# What Does Urease Subunit Gamma Ask of a Minibinder?

The target is urease subunit gamma, shown here as a sequence that may be only one of its domains: MVAERRKARGVKLNYPEAIALISMEIIEGARDGKTVAELMSYGRTLLTRDDVMEGIAEMIPDVQVEATFPDGTKLVTVHDPIV

The binder is a minibinder of 84 residues, and the first baseline is this design: NNLGYKWVEEPPMPPAGDSPEDRARFAEYKAAMKARLARLREQAEGLSPELREEVLNFIELMDFILDNGVSPSGPLLVLEVVDN

A model of the two together, with the target as the first chain:
């Protein structure tokens, strides 16, 4: 995904890039069998304010993802994902 | 030509939820947004290669968000093609 390549190069992410990156990690983590609690914590480790364009962190107070776990579909909410 | 794009602030996406009402509201929103993205893709054909790549990247990310049950709670930023 372009967002991952931009972050790796130090290019600041725009709004949909930040959302997509966080949500993709949550979706993949759920399929890998991480718990909801683990994903809620993990989701806050992915992006800092320096990783995103100015103002983006304040525009994303929560990201909610309906993720498929090995034992079913569950809602994962990551609060204030950009630290 | 002088075509470009700009970010437009939109109301938040409908919240995620399990109820039949929440699923129906999201499905309606998704269909409308998919139609907007299809038109945006057509408009992007008129952009320079660099600008078109940015718009197509946005479309890919929005398709991912819409197809995977992702619901950010804040205002949504959407690209629109503009004639400068």
């Amino acid at each position: 995904m372009v967002a991952e390549r931009r972050k790796a190069r130090g290019v600041k992410l725009n709004y949909p890039e930040a959302i997509a990156l966080i949500s993709m990690e949550i979706i993949e983590g759920a399929r890998d069998g991480k718990t909801v609690a683990e994903l809620m914590s993990y989701g806050r480790t992915l992006l800092t304010r320096d990783d995103v364009m100015e103002g983006i962190a304040e525009m994303i107070p929560d990201v909610q993802v309906e993720a498929t776990f090995p034992d079913g579909t569950k809602l994962v909410t990551v609060h204030d994902p950009i630290v | 030509n002088n075509l470009g794009y700009k970010w437009v602030e939109e109301p938040p996406m409908p919240p995620a939820g399990d109820s039949p009402e929440d699923r129906a509201r999201f499905a309606e929103y998704k269909a409308a947004m998919k139609a907007r993205l299809a038109r945006l893709r057509e408009q992007a054909e008129g952009l320079s290669p660099e600008l078109r790549e940015e718009v197509l990247n946005f479309i890919e990310l929005m398709d991912f968000i819409l197809d995977n049950g992702v619901s950010p709670s804040g205002p949504l930023l959407v690209l629109e093609v503009v004639d400068n």

Every structure and every verdict on binding below is computed; none comes from an experiment.

## The second and third strands, and the helix beside them

Could you give me your verdict on P72R with L77M: a help, a hindrance, or neither for binding the target? A hindrance, by prediction, so the baseline stays. There, the binder's P72, on the second strand, packs against the target's I19, while L77, on the third, packs against the target's Y15 and M59. With both mutations the model finds no placement it trusts, so no new contacts can be read. Perhaps arginine's charge sits badly beside oily I19, but the pair cannot be separated.

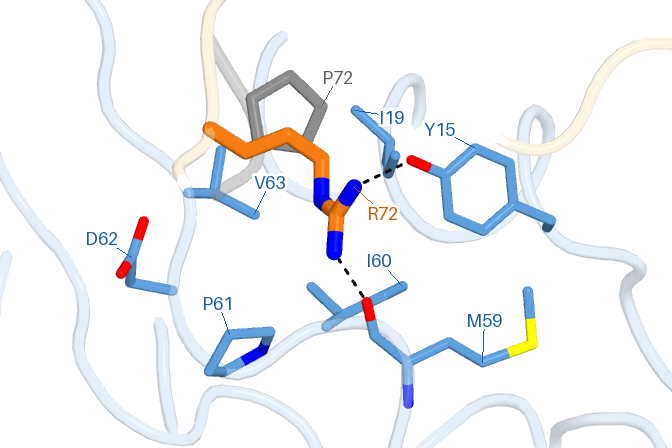
Close-up of P72R, with the old side chain in gray, the new one in orange, and target residues Y15, I19, M59, I60, P61, D62 and V63 in blue. In every panel, a dashed line is a polar contact in that particular model; the text counts only contacts that most of the models share.

Would you tell me whether E54A with P75F is a gain or a loss for binding? Seemingly a loss, and a large one, in the model's view; neither mutation is kept. In the baseline, E54 on the binder's second helix forms a salt bridge with the target's R6. P75, in the loop before the third strand, offers a backbone H-bond to Y15 and packs against M59. The variant's pose is too uncertain to show what replaces these. Alanine has no charge to pair with R6, which may be part of the trouble.

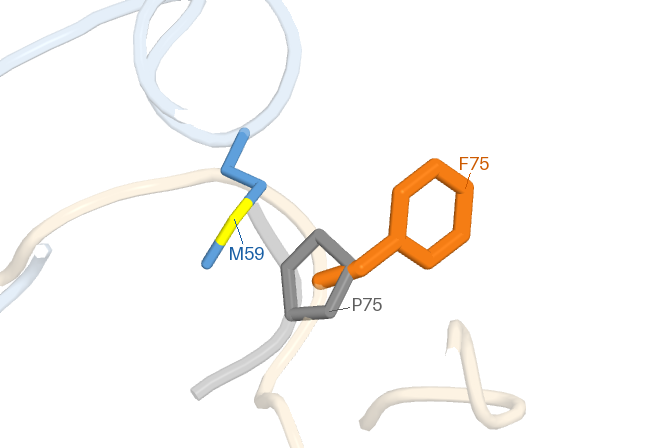
Close-up of P75F, with target residue M59.

Is the variant with F58T, P72E and L77R a weaker or stronger partner for the target? Much weaker, the prediction says, and the baseline is unchanged. F58, on the second helix, normally packs against the target's P16; P72 and L77 hold the strand contacts already described. Again no reliable pose emerges. All three mutations put polar or charged groups where oily ones were, a plausible cause, though no single one can be blamed.

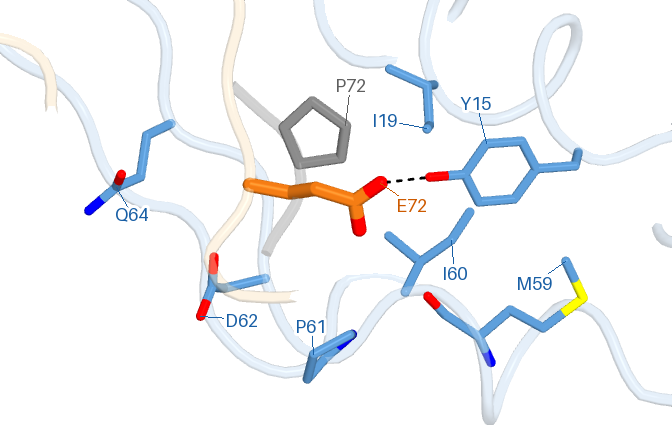
Close-up of P72E, with target residues Y15, I19, M59, I60, P61, D62 and Q64.

## The loop at position 69 and the first helix

Is the G69R variant going to bind the target worse? No, better, according to the prediction, so R69 joins the baseline. G69 sits in the loop after the second helix, where its backbone H-bonds with the backbone of the target's E66. R69 forms a salt bridge with E66 instead. Elsewhere, the binder's R23 gains a salt bridge with E66, A16 a backbone H-bond to Q64, and S73 packing against D62. The likely reason is charge: a positive side chain suits a negative E66.

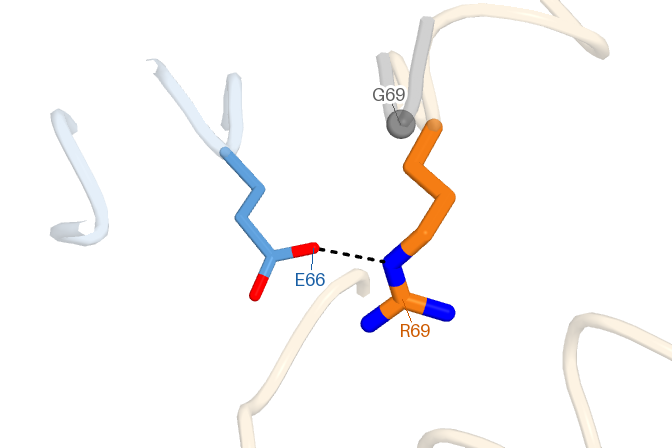
Close-up of G69R, with target residue E66.

What is your verdict on E42R: a help, a hindrance, or neither? Neither, really; predicted binding is about the same, and the baseline keeps E42. This residue lies on the binder's first helix and has no steady contact with the target, before or after. Even a full reversal of charge probably matters little here because there is no partner close by to feel it.

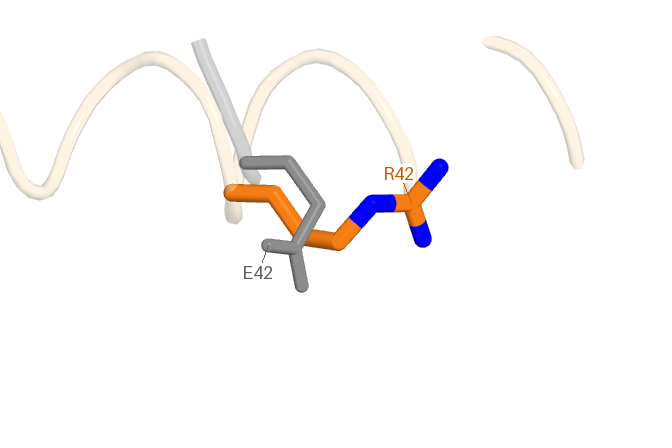
Close-up of E42R, where no target residue is close enough to be drawn.

## The second helix against P16, and the strands again

Is F58M, tried alone, a gain or a loss for binding? Seemingly a loss, and the model expects it to be large; F58 stays. The baseline phenylalanine packs against the target's P16, but with methionine the model cannot settle on a dependable pose. Methionine is oily too, so greasiness alone does not seem to be enough. What it lacks is an aromatic ring, which may be what P16 favors.

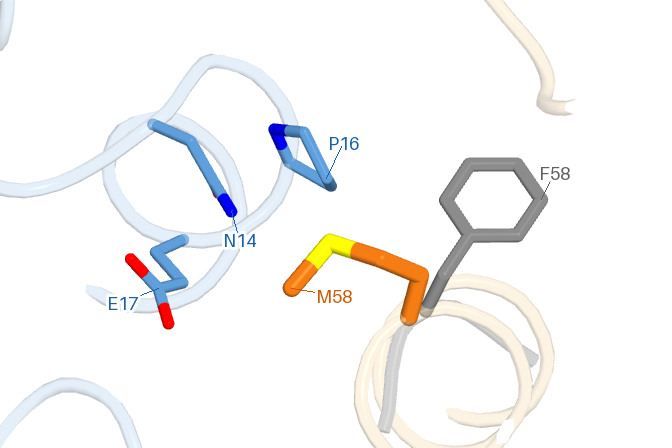
Close-up of F58M, with target residues N14, P16 and E17.

Is the variant with P15K, L61M and P75Y a weaker or stronger partner? Weaker, by prediction, and none of the three is carried forward. On the second helix, L61 packs against the target's M1, P16 and E17; M61 keeps these and adds V2 and A20. In the loops, K15 merely grazes L75, as P15 did Q64, and Y75 keeps the backbone H-bond to Y15. R69 gains a backbone-to-backbone H-bond with E66, and M13 packs against Q64. Yet W7, on the first strand, trades N14 and P16 for M59, and A16 loses its backbone H-bond to Q64. Those losses may outweigh the gains, but the cause stays shared.

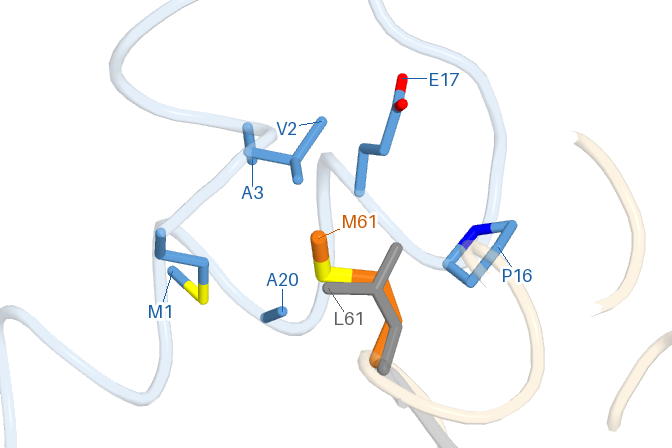
Close-up of L61M, with target residues M1, V2, A3, P16, E17 and A20.

Is the variant with D18G, F64V and L76V going to bind the target worse? Yes, far worse, the model predicts, so the baseline holds. D18, in a loop, sits near E66, a residue of like charge. F64, on the second helix, packs against the target's A20 and M24, and L76, on the third strand, against Y15. The variant gives no pose firm enough to compare. Valine is smaller than phenylalanine or leucine and may fill less of the space, though D18G clouds the reading.

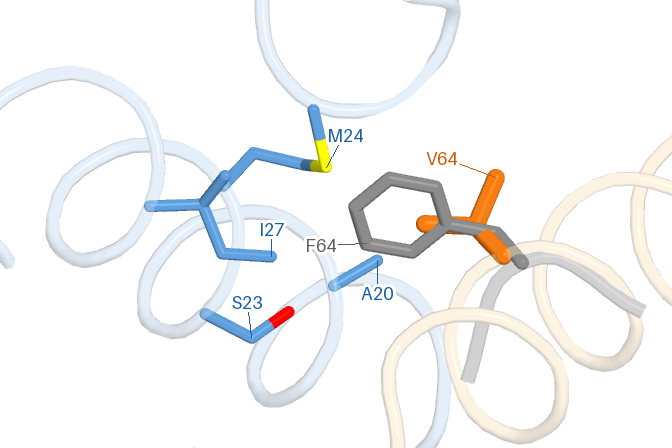
Close-up of F64V, with target residues A20, S23, M24 and I27.

And P72L, alone on the second strand: a help, a hindrance, or neither? A hindrance, by prediction, and P72 remains. L72 still packs against I19 and even adds V63. Meanwhile, I65 loses its packing against P16, and S73 loses both its backbone pairing with D62 and its side chain's H-bond to D62's backbone. Leucine carries no charge, so charge cannot be the only problem at this position; the bulkier side chain may disturb its neighbors.

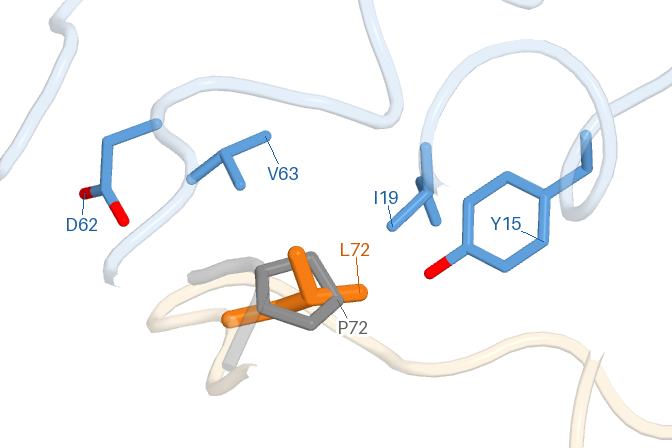
Close-up of P72L, with target residues Y15, I19, D62 and V63.

Would you call L51D with F58Y a gain or a loss? Seemingly a gain, the model predicts, and both mutations enter the baseline beside R69. Y58 packs against P16 just as F58 did, while position 51, also on the second helix, has no steady target contact either way. S73's packing against D62 is lost. Tyrosine keeps the aromatic ring that methionine lacks, which may be why this position accepts it. How the credit divides between the two mutations is unknown.

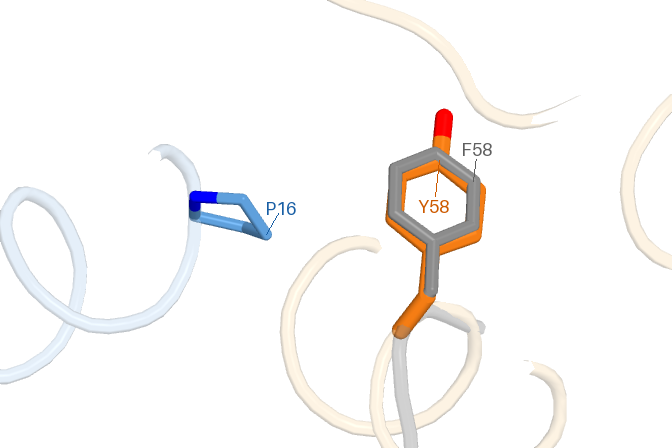
Close-up of F58Y, with target residue P16.

## Away from the contact surface, and back to the loops

Is the variant with Y29F, E53A and D83P a weaker or stronger partner for the target? Much weaker, it is predicted, and the baseline is kept. None of these positions, on the first helix, second helix and third strand, steadily touches the target before or after. The shifts are elsewhere: W7 gives up N14 and P16 for M59, and A16 loses its backbone H-bond to Q64. The contacts do not show which mutation is responsible.

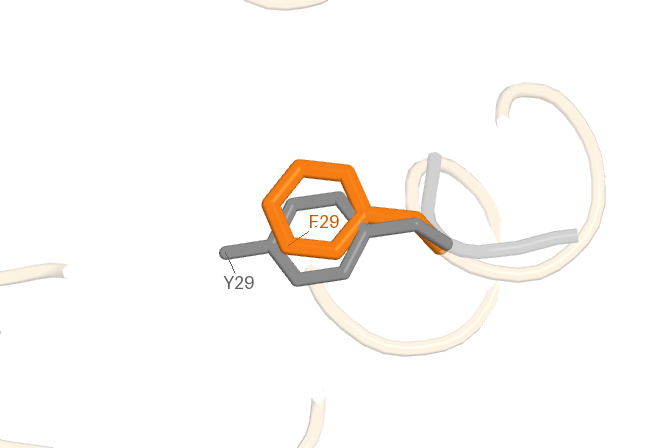
Close-up of Y29F, where no target residue is close enough to be drawn.

Is the variant with N57S, F64M and R69M going to bind worse? Yes, far worse, by prediction, and all three are dropped. N57, on the second helix, packs against the target's V2 and H-bonds to E17; S57 only brushes V2. M64 keeps F64's packing against A20 and M24. M69 loses the salt bridge and just skims Q64, V65 and E66, while A16 packs against Q64. The uncharged methionine cannot answer E66's charge, a likely contributor among several.

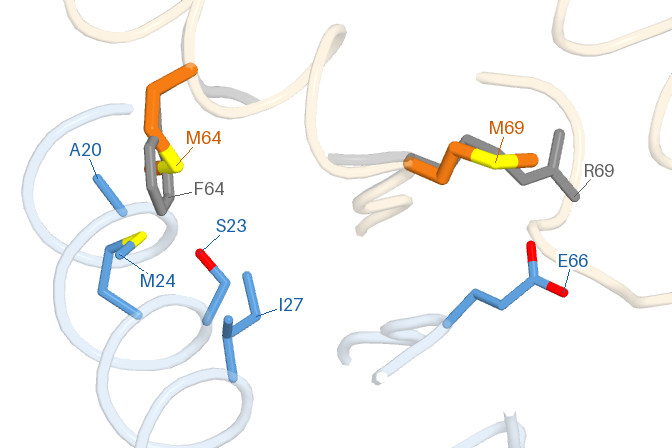
Close-up of F64M and R69M, with target residues A20, S23, M24, I27 and E66.

What about E54R, R69L and S73D together: a help, a hindrance, or neither? A hindrance, and a large one in the model's estimate; the baseline stands. It has E54 bridging to R6, R69 bridging to E66, and S73, in the loop after the second strand, H-bonding with D62 through both backbone and side chain. The variant has no trustworthy pose. Charge offers a likely reason: R54 would meet a positive R6, and D73 a negative D62, while L69 has no charge to offer E66.

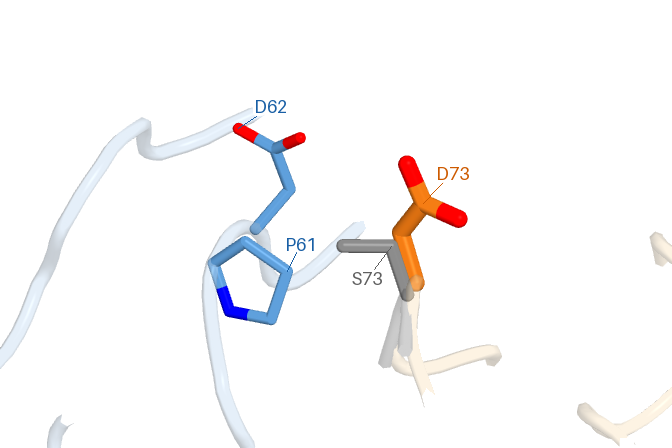
Close-up of S73D, with target residues P61 and D62.

E42R returns, now against the newer baseline: a gain or a loss? Seemingly neither; a wash, the model predicts again, and E42 stays. The position still has no steady target contact with either residue. The same lack of a nearby partner probably explains the repeat.

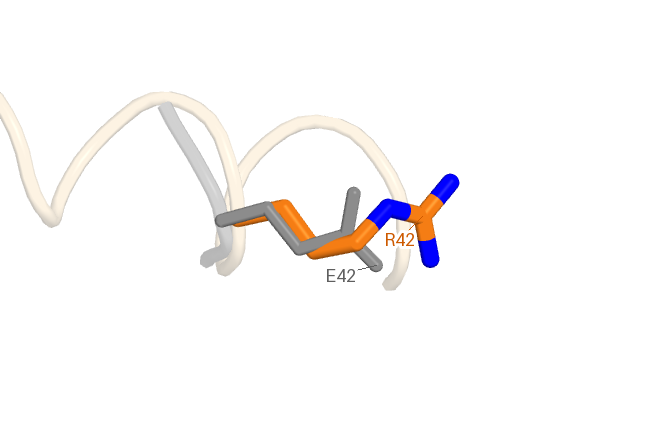
Close-up of E42R on the newer baseline, where no target residue is close enough to be drawn.

Is the variant with V70S, S71A and P75Q a weaker or stronger partner? Far weaker, by prediction, so it is set aside. On the second strand, V70 packs against S23 and V65; S70 H-bonds to S23 instead. A71 keeps the backbone pairing with Q64. Q75 loses the backbone H-bond to Y15 and lightly touches Y15 and M59. F64 gains S23 and I65 gains A20, but S73 loses its side chain's H-bond to D62's backbone. Swapping oily valine for polar serine may cost packing, though P75Q may matter as much.

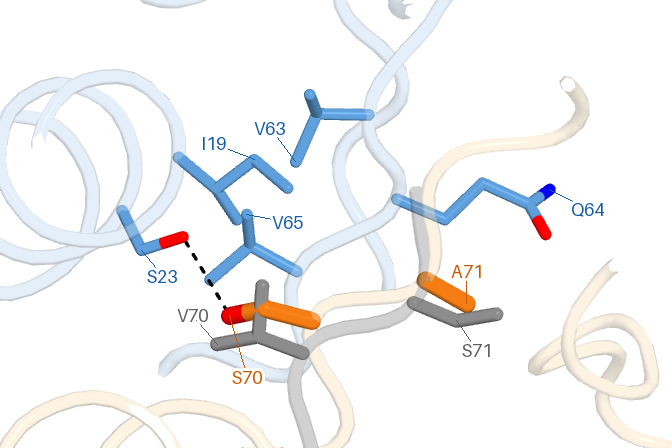
Close-up of V70S and S71A, with target residues I19, S23, V63, Q64 and V65.

## The second helix once more, and the outer positions

Is the N68Y variant going to bind the target worse? Yes, worse, the model expects, and N68 is retained. Near the end of the second helix, N68 packs against the target's I27, and so does Y68. The listed contacts simply do not explain the drop.

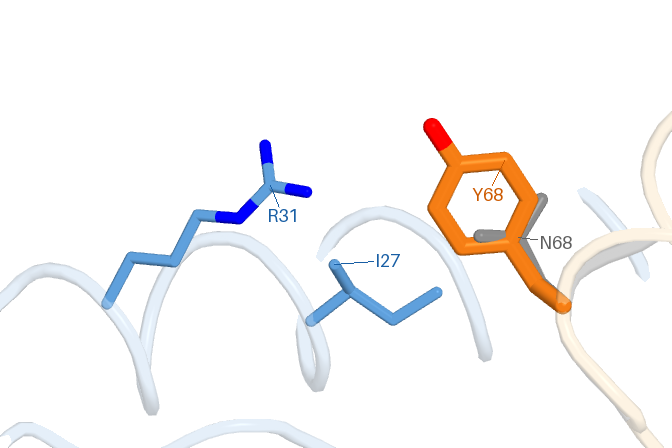
Close-up of N68Y, with target residues I27 and R31.

Your verdict on L61F, alone: a help, a hindrance, or neither? A hindrance, predicted to be large, and L61 stays. F61 keeps M1, P16 and E17 and also reaches V2, A3 and A20. But A16 loses its backbone H-bond to Q64, N57 its H-bond to E17, and I65 its packing against P16. The larger side chain probably gains its contacts at its neighbors' expense.

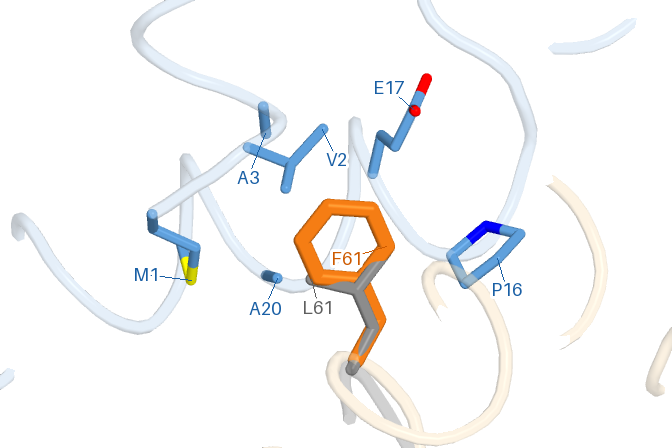
Close-up of L61F, with target residues M1, V2, A3, P16, E17 and A20.

Finally, is G4S with Y29F and D83P a gain or a loss for binding? Seemingly a gain, by prediction, and all three join the baseline. None of them, on the first strand, first helix and third strand, steadily touches the target, so the contacts do not explain the result. Y29F and D83P were also in the much weaker trial with E53A. That casts suspicion on E53A, unless G4S is making up for a fault in the other two.

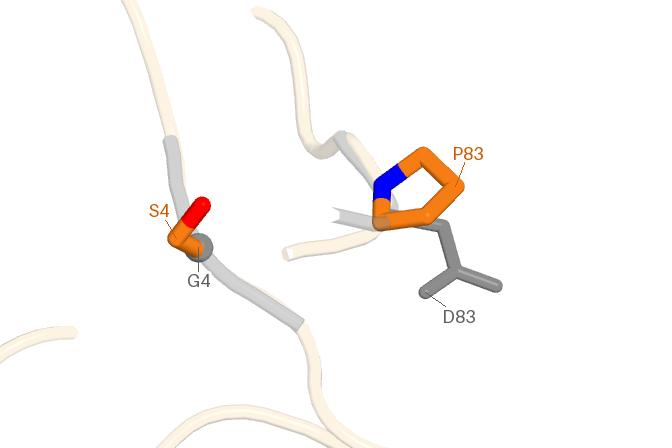
Close-up of G4S and D83P, where no target residue is close enough to be drawn.

The overall best is therefore the starting design with G4S, Y29F, L51D, F58Y, G69R and D83P, and it is predicted to bind far better than the start: NNLSYKWVEEPPMPPAGDSPEDRARFAEFKAAMKARLARLREQAEGLSPEDREEVLNYIELMDFILDNRVSPSGPLLVLEVVPN

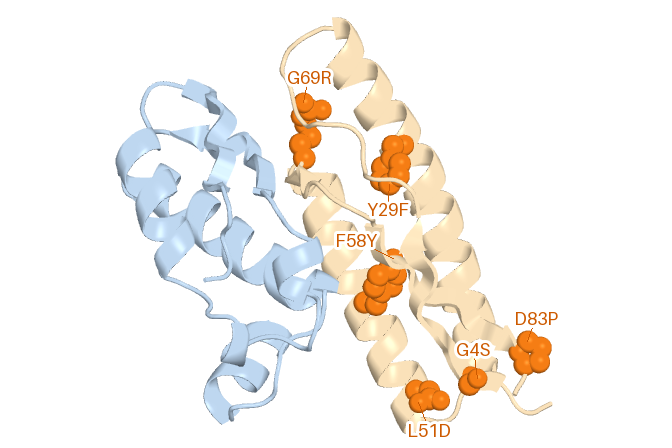
The whole final complex, with the target in pale blue, the binder in pale orange, and the side chains that differ from the start as orange spheres.

## What this target wants from a binder

What, then, do the predictions favor? At position 69, a positive side chain to pair with E66: arginine improves on glycine by itself, while methionine and leucine appear only in failing groups. At 58, an aromatic ring against P16. Phenylalanine and tyrosine both serve, methionine alone fails badly, and threonine fails in company.

At 61, leucine looks best. Phenylalanine reaches more of the target and still ranks far worse, so a wider touch is no guarantee of a better binder. At 72, proline against I19 is favored over leucine, and probably over arginine and glutamate, which were tried only in groups. At 68, asparagine is favored over tyrosine, for reasons the contacts leave open.

Other advice is more tentative, because the mutations came together. It seems wise to keep a negative charge at 54 for R6, asparagine at 57 for V2 and E17, phenylalanine at 64 for A20 and M24, and valine at 70 for S23 and V65. The same goes for serine at 73 beside D62, proline at 75 near Y15 and M59, and leucines at 76 and 77. Like charges facing R6 or D62 are best avoided.

Away from the contact surface, position 42 accepts either charge, but distance is no promise of safety: a group of mutations out of the target's reach can still be predicted to do great harm.